# Mutating a nanobody against a DUF2524 family protein

The target is a DUF2524 family protein from Evansella, or possibly one domain of it.

Target sequence: MTNSNYLHGAVEQIQQVITNAEEQLLESKKVEHNNAEEYTSAQVELEEANMQLDRMIHSANPDQRDQLIRLQQQLHQLQNKMILGL

The binder is a nanobody of 122 residues.

Starting sequence: QVQLQESGGGLVQPGGSLTLSCAASGYTFRRITIGWFRQAPGKENEGVAAINDYSGSTTYADSVKGRFTISRDNAKDTVYLRMNSLKPEDTAIYYCASNVFFTDDGSAARYWGQGTQVTVSS

The predicted pose of the binder on its target:
């Protein structure tokens, strides 16, 4: 119960980091963009979220692990896109 | 401090192949994602391919999908870009670069290699 509530809250926090990074990537592609600091901060927050997510996967029970692994795959793809500027 | 060194560039004919290497050193505190970029004369720098250090997942620009393959040898801290079916429009200086991370003084840094020339010409 307590682990499930903590895990749910942590997943929501990580999803917010991903959403913000996706927004900064979209903003960076606009002709009139000016988001360099926000873009960089989002990349740093993504890396911090990745480290937290990796720890959560290590301690997860089997029924939670698949969700966390899919979230990590989404996060890694976004990291790749942001590095390339795609 | 991260240091990146590219190698493997050269002159090839259209349809030919080359493999570039990016040797990384000096990073000791966390894993990083490496990307390949290229800049042709008179054009902006463009991202080509990246490989995630944690998962090995790969991402490619549409212009190179199916022709280029990025891979990583973790034992050698080296990332490779295998380029097949090369076209004249692939002619460029190719660079590898790290993701962005903060240095101790709070500034953001991305480390770039020195570049290696790839020329595709008859």
């Amino acid at each position: 119960m307590t682990n499930s509530n903590y895990l749910h809250g942590a997943v929501e926090q990580i999803q917010q980091v991903i959403t913000n990074a996706e927004e900064q990537l979209l903003e960076s592609k606009k002709v009139e963009h000016n988001n360099a600091e926000e873009y960089t901060s989002a990349q740093v927050e993504l890396e911090e979220a990745n480290m937290q997510l990796d720890r959560m996967i290590h301690s997860a029970n089997p029924d939670q692990r698949d969700q966390l692994i899919r979230l990590q795959q989404q996060l890694h793809q976004l990291q790749n896109k942001m590095i390339l500027g795609l | 401090q991260v240091q990146l060194q590219e190698s493997g560039g050269g002159l090839v004919q259209p349809g030919g192949s080359l493999t570039l290497s990016c040797a990384a050193s000096g990073y000791t505190f966390r894993r990083i994602t490496i990307g390949w970029f290229r800049q042709a004369p008179g054009k902006e720098n463009e991202g080509v391919a990246a490989i995630n250090d944690y998962s090995g997942s790969t991402t490619y620009a549409d212009s190179v999908k199916g022709r280029f393959t990025i891979s990583r040898d973790n034992a050698k801290d080296t990332v490779y870009l295998r380029m097949n079916s090369l076209k004249p429009e692939d002619t460029a200086i190719y660079y590898c670069a790290s993701n962005v991370f903060f240095t101790d003084d709070g500034s953001a840094a991305r480390y770039w290699g020195q570049g290696t020339q790839v020329t595709v010409s008859s």

The site is largely helical, taking in target residues T40 to N50 and H76 to L84. The nanobody meets it with all three CDR loops and some framework. Both chains are numbered sequentially, without an antibody numbering scheme, and all mutations are in the binder.

All structures and mutation effects here are computed, not measured. Each variant is made from the running best and compared with it.

## Y54S and F102Y

Are Y54S and F102Y predicted to make this a weaker binder?

Result: No, predicted binding is about unchanged. In CDR2, Y54 hydrogen-bonds to target E47 and rests against N50 and H76, whereas serine simply hydrogen-bonds to H76. In CDR3, Y102 keeps target V44 but loses T40. Neither aromatic side chain seems essential in its original form. The starting design remains the running best.

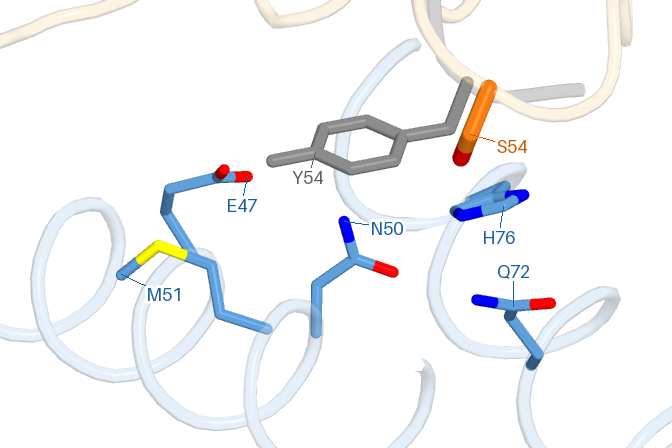
Y54S near target E47, N50 and H76, with the old side chain gray, the new one orange and target residues blue. Dashes in these pictures mark polar contacts in a single prediction; only those that persist from model to model count as bonds in the text.

## N52S and T59V

With N52S and T59V, would you predict a stronger or weaker binder?

Result: Weaker, in the model, and the pose changes. In CDR2, N52 lies against target H76 and hydrogen-bonds to Q79, while serine bonds to E47 instead. V59 contacts target N80, I83 and L84 but lacks the hydroxyl that bonds T59 to Q77 and N80. These polar links may help position the loop. The pair is dropped.

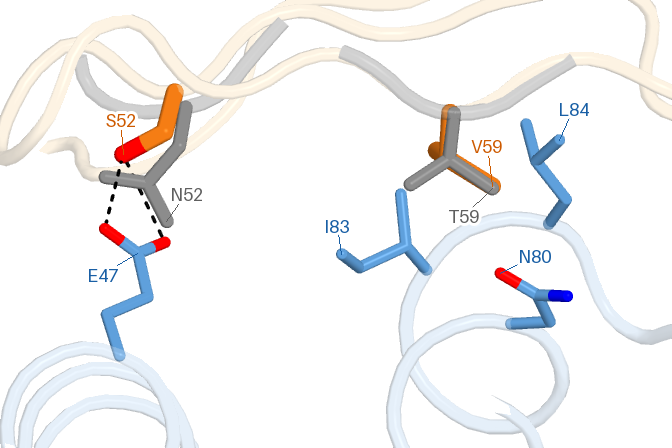
T59V and N52S near target E47, N80, I83 and L84, with the old binder overlaid on the new pose.

## Y54V and T59S

Are Y54V and T59S expected to increase affinity?

Result: No, little change is expected. V54 makes no lasting contact. S59 loses target L84 but retains the hydrogen bonds to Q77 and N80. Meanwhile, binder F101 settles against target Q43, V44 and E47, perhaps compensating, as F102 leaves V44. Neither mutation is kept.

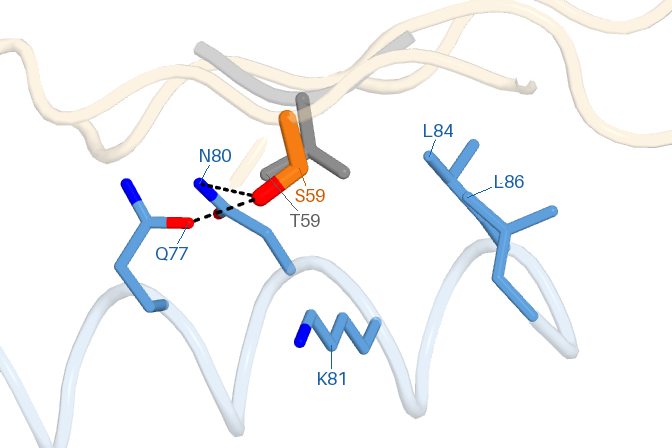
T59S near target Q77, N80 and L84.

## G35D and N52I

So if I introduce G35D and N52I, does predicted binding go down?

Result: Yes, predicted binding drops steeply, and the variant cannot be placed reliably. G35 in CDR1 only grazes target L84, so aspartate might force a charge against a hydrophobic surface. Isoleucine cannot make the side-chain hydrogen bond of N52 to target Q79. Either could be responsible, and both are discarded.

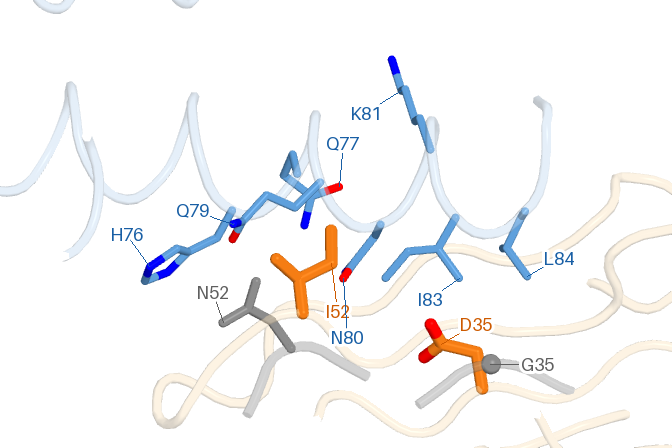
N52I and G35D, overlaid on the earlier pose, near target H76, Q79, N80 and L84.

## Y54F and A108V

Briefly: Y54F with A108V, and predicted binding?

Result: The pair improves it in the model. F54 gives up the hydrogen bond to target E47 and lies against N50, M51, D54 and H76. V108 in CDR3 touches target T40, as alanine did, but with a larger side chain. Added nonpolar contact from either may explain the gain. This becomes the running best.

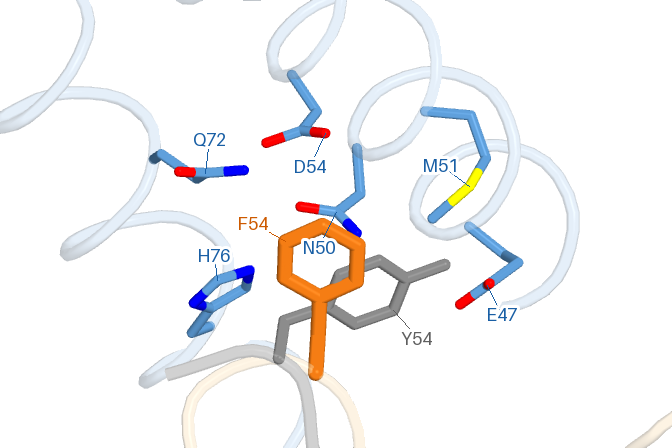
Y54F near target E47, N50, M51, D54 and H76.

## F54S and G106R

Which predicted bin fits F54S with G106R: stronger binder, weaker binder, or no change?

Result: Stronger binder, by prediction. S54 trades the ring's contacts for a hydrogen bond to target H76. Where G106 in CDR3 had no stable contact, arginine lies along target V44 and forms a salt bridge with E48. Binder R30 also gains a salt bridge to target E47 and contact with M51. Positive charge plausibly suits this acidic patch, though the mutations' effects are not separated. Both carry forward.

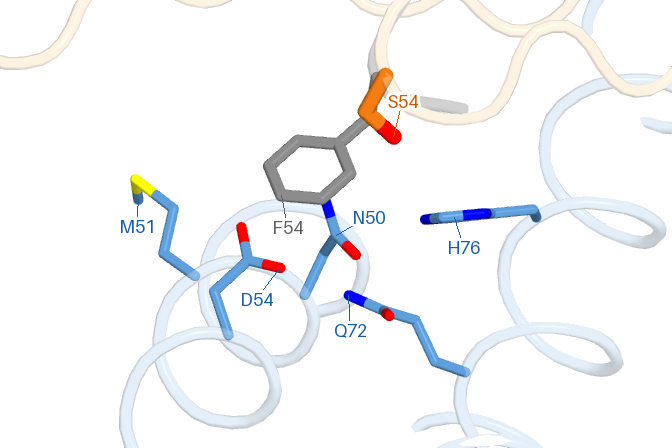
F54S near target N50, M51, D54 and H76.

## I32A and T59G

Do I32A and T59G weaken predicted binding?

Result: Yes, it is predicted to be much weaker. Shortening I32 in CDR1 removes its contact with target E47 and Q79. G59 loses the hydrogen bond to target N80 and only brushes N80 and L84. Binder R30 lets go of target E47 and M51, and new salt bridges from binder R31 apparently cannot compensate. The running best stands.

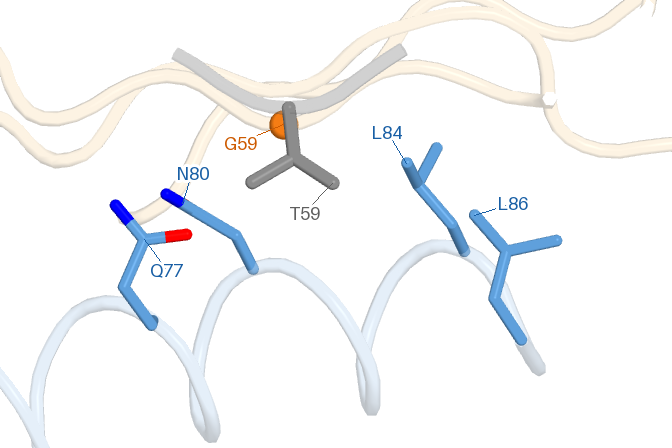
T59G near target Q77, N80 and L84.

## A50Y and S54N

If A50Y and S54N were made, would you expect a stronger or weaker binder?

Result: A far weaker one is expected, with no dependable binding geometry. A50 in CDR2 sits against target N80 and L84, where tyrosine may not fit. The other mutation replaces the serine bonded to target H76. Since position 54 has accepted various sizes, crowding at 50 is the likelier cause. Neither is retained.

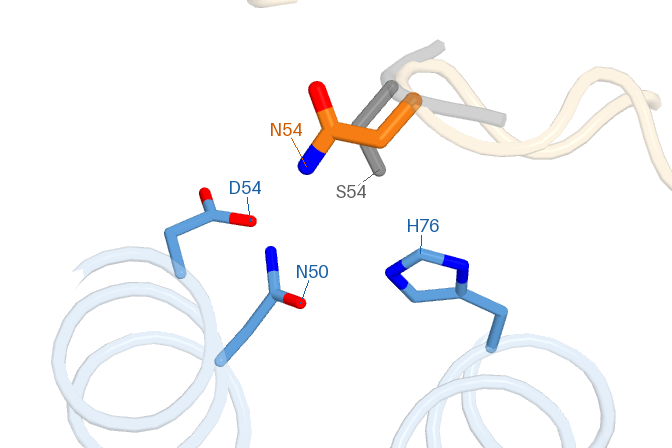
S54N, overlaid on the earlier pose, near target N50, D54 and H76.

## T33V and T58I

Are T33V and T58I expected to raise affinity?

Result: No, it should stay about level in the model. In CDR1, the similarly shaped valine keeps target N80 and I83 but loses Q79. Position 58 in CDR2 only skims the target with either side chain. The interface changes little, and the running best stays.

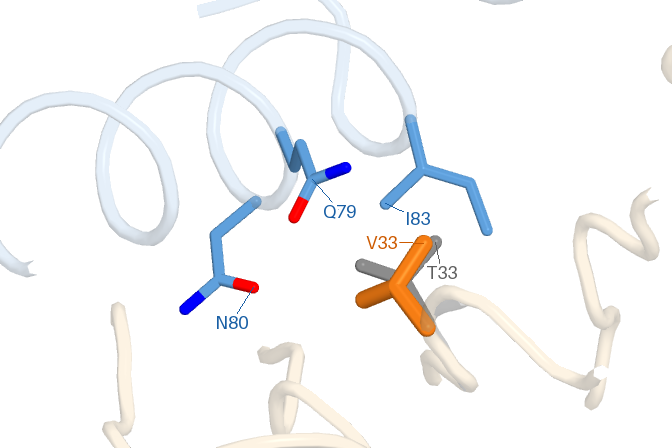
T33V near target Q79, N80 and I83.

## R30S, T58F and T59S

If I introduce R30S, T58F and T59S, does modelled binding go down?

Result: Yes, modelled binding falls sharply. S30 in CDR1 loses the arginine's salt bridges to target E47 and D54 and its contact with M51. The F58 backbone and S59 hydrogen-bond to target Q77, but position 59 releases N80 and L84. T59S was tolerated earlier, so suspicion falls more on the other mutations, especially the lost charge. All are dropped.

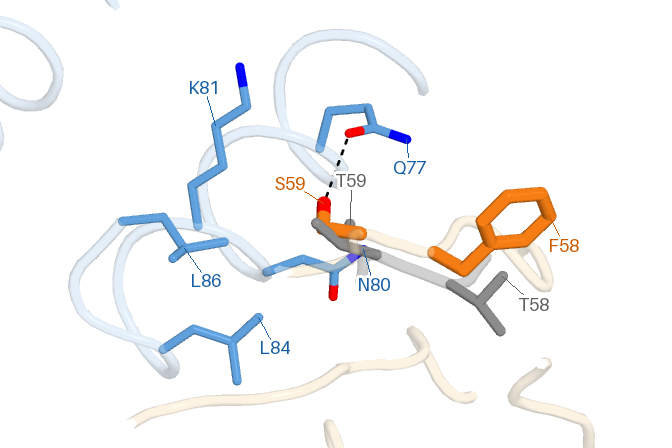
T59S and T58F near target Q77, N80 and L84.

## T33V, F101Y and F102L

In short: T33V, F101Y and F102L, and predicted binding?

Result: Together they improve predicted binding. Y101 in CDR3 leaves target V44 but stays against E47, E48 and M51, adding a hydrogen bond to E48. V33 keeps target N80 and I83, and position 102 has no persistent contact before or after. Binder N52 and S54 gain hydrogen bonds to target N80 and N50, respectively. The tyrosine hydroxyl is a plausible contributor, but is not tested alone. This is the new running best.

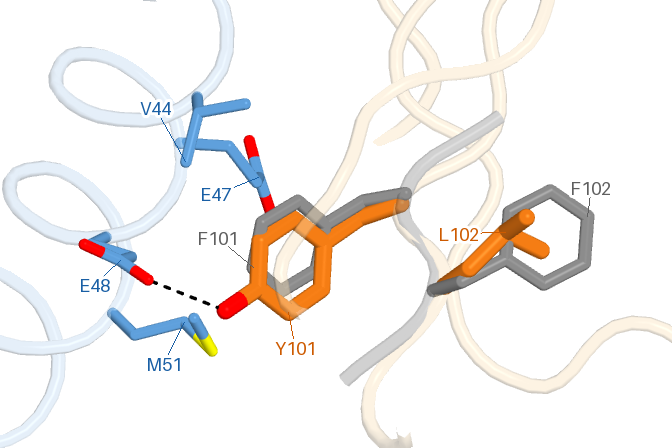
F101Y and F102L near target V44, E47, E48 and M51.

## N52E, N99L and V108A

Sort N52E with N99L and V108A by predicted binding: stronger, weaker, or no change.

Result: Much weaker, as modelled. E52 still touches target H76 but loses the hydrogen bonds to H76, Q79 and N80, perhaps because glutamate is longer and its side chain cannot donate them. L99 in CDR3 keeps target I83, while A108 loses the valine's close fit against Q43 and V44. Binder R30 also disengages. None is kept.

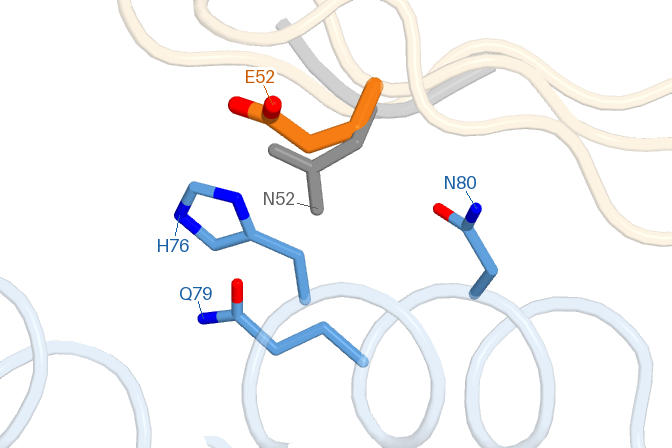
N52E near target H76, Q79 and N80.

## T58R and A97P

Are T58R and A97P predicted to make the binder weaker?

Result: Yes, weaker binding is predicted. Position 58 only grazes target Q77 and N80 before and after, as does CDR3 position 97 with I83, so direct contacts do not explain it. Binder N52 loses a hydrogen bond to target N80, possibly through a change in loop shape. The pair is dropped.

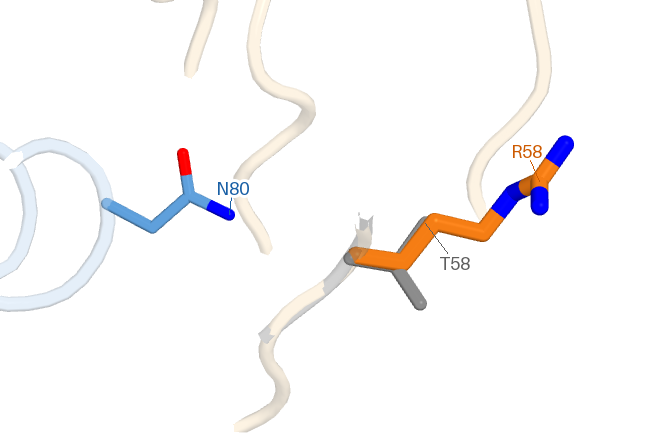
T58R near target N80.

## R30T, V33I and I51Y

Would you predict a stronger or weaker binder from R30T, V33I and I51Y?

Result: The prediction is weaker. T30 loses target M51 and the salt bridge to E47, which binder R31 takes up. I33 keeps target I83 but trades N80 for Q79, and binder I32 loses its contacts. Position 51 in CDR2 remains marginal. A rearranged CDR1 may be the cost. The running best is unchanged.

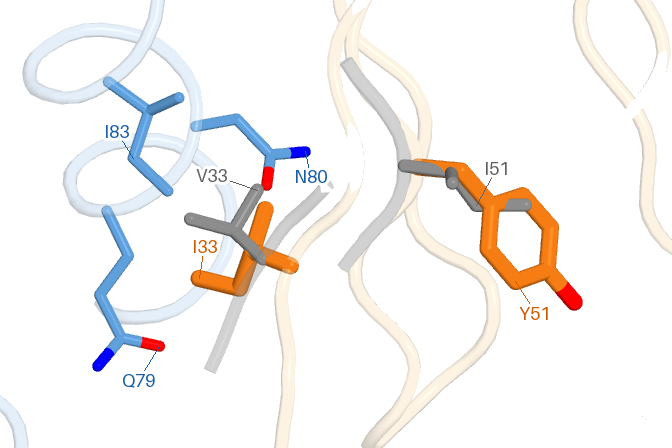
V33I and I51Y near target Q79, N80 and I83.

## N52S and T58G

Is greater affinity expected from N52S and T58G?

Result: No, a large decrease is expected. S52 keeps contact with target H76 and a backbone hydrogen bond to N80, but seems too short for the asparagine's other bonds. Position 58 has little contact to lose, though glycine may loosen CDR2. Binder R30 again leaves target E47 and M51. Both mutations are discarded.

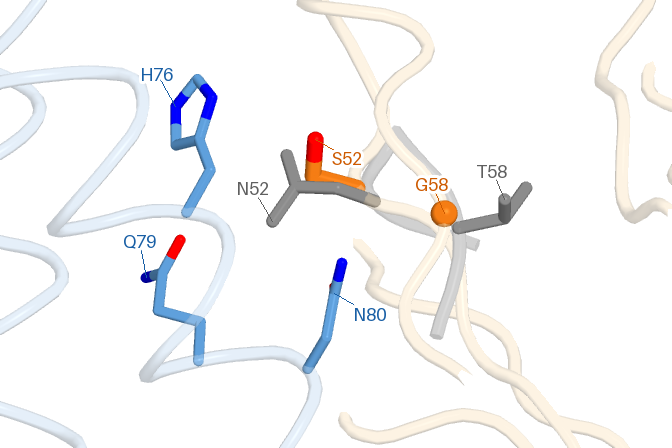
N52S and T58G near target H76, Q79 and N80.

## N52D and S107D

So with N52D and S107D, does predicted binding go down?

Result: Yes, it drops in the model. Aspartate matches asparagine in size but lacks its donor group, and D52 merely brushes target H76 and N80. D107 in CDR3 stays peripheral, near target T40 and V44, and adds negative charge near an acidic surface. Binder R31 replaces R30 at target E47. Neither mutation carries forward.

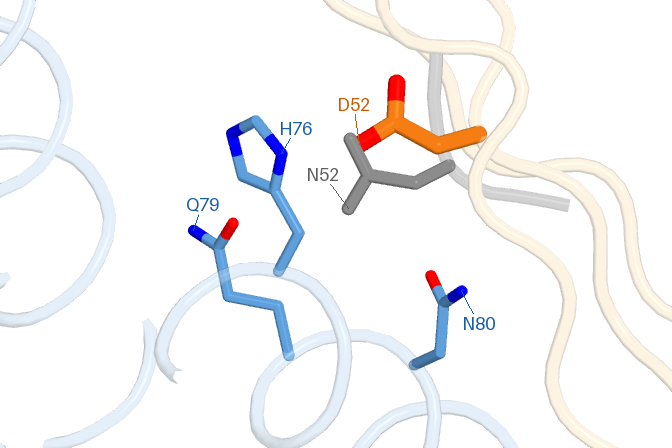
N52D near target H76, Q79 and N80.

## S54N, N99L and R106G

Briefly: S54N, N99L and R106G, and predicted binding?

Result: Little predicted effect. N54 loses the hydrogen bond to target N50, L99 shifts from target I83 to Q43, and G106 gives up the salt bridge to target E48. The contacts do not explain why these losses cost so little, but that salt bridge appears dispensable here. The running best stays.

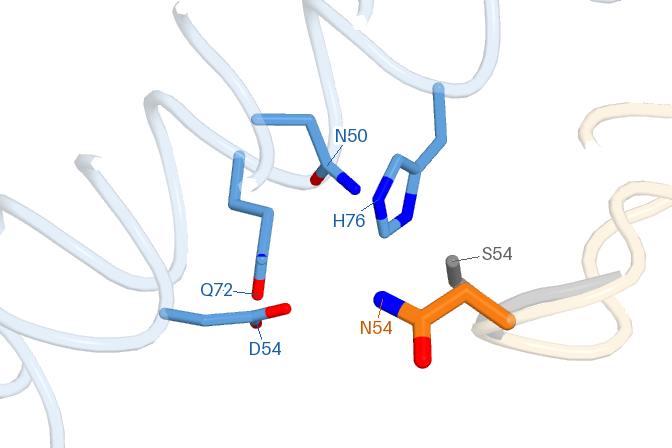
S54N near target N50, D54 and H76.

## What this target wants from a binder

The overall best carries T33V, Y54S, F101Y, F102L, G106R and A108V. It is predicted to bind far better than the starting design, with a confidently modelled interface.

Final sequence: QVQLQESGGGLVQPGGSLTLSCAASGYTFRRIVIGWFRQAPGKENEGVAAINDSSGSTTYADSVKGRFTISRDNAKDTVYLRMNSLKPEDTAIYYCASNVYLTDDRSVARYWGQGTQVTVSS

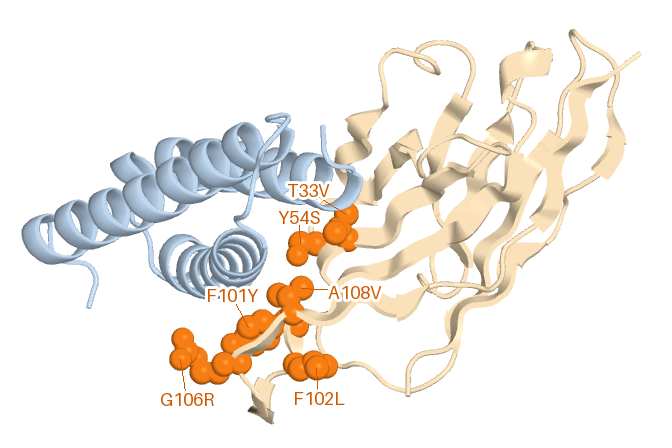
The final complex, with the target pale blue, the binder pale orange and side chains that differ from the start as orange spheres.

The predictions favor a polar CDR2 against target H76, Q77, Q79 and N80. Binder N52 is central: every variant replacing it fares worse, although each also carries other mutations. A hydroxyl at binder position 59 looks useful, while position 54 is permissive.

At the acidic patch around target E47 and E48, they favor binder R30 for a salt bridge and Y101 for ring contact and a hydrogen bond. R106 suits this patch too, but seems optional.

Nonpolar side chains complete the modelled interface. Binder V33, F37 and the small A50 cover the area around target I83 and L84, I32 meets target E47 and Q79, and V108 meets target Q43 and V44.

With the caution that mutations come in groups, the predictions argue against replacing binder N52, shortening R30 or I32, removing the hydroxyl at 59, or introducing bulk at 50, negative charge at 35 or proline at 97.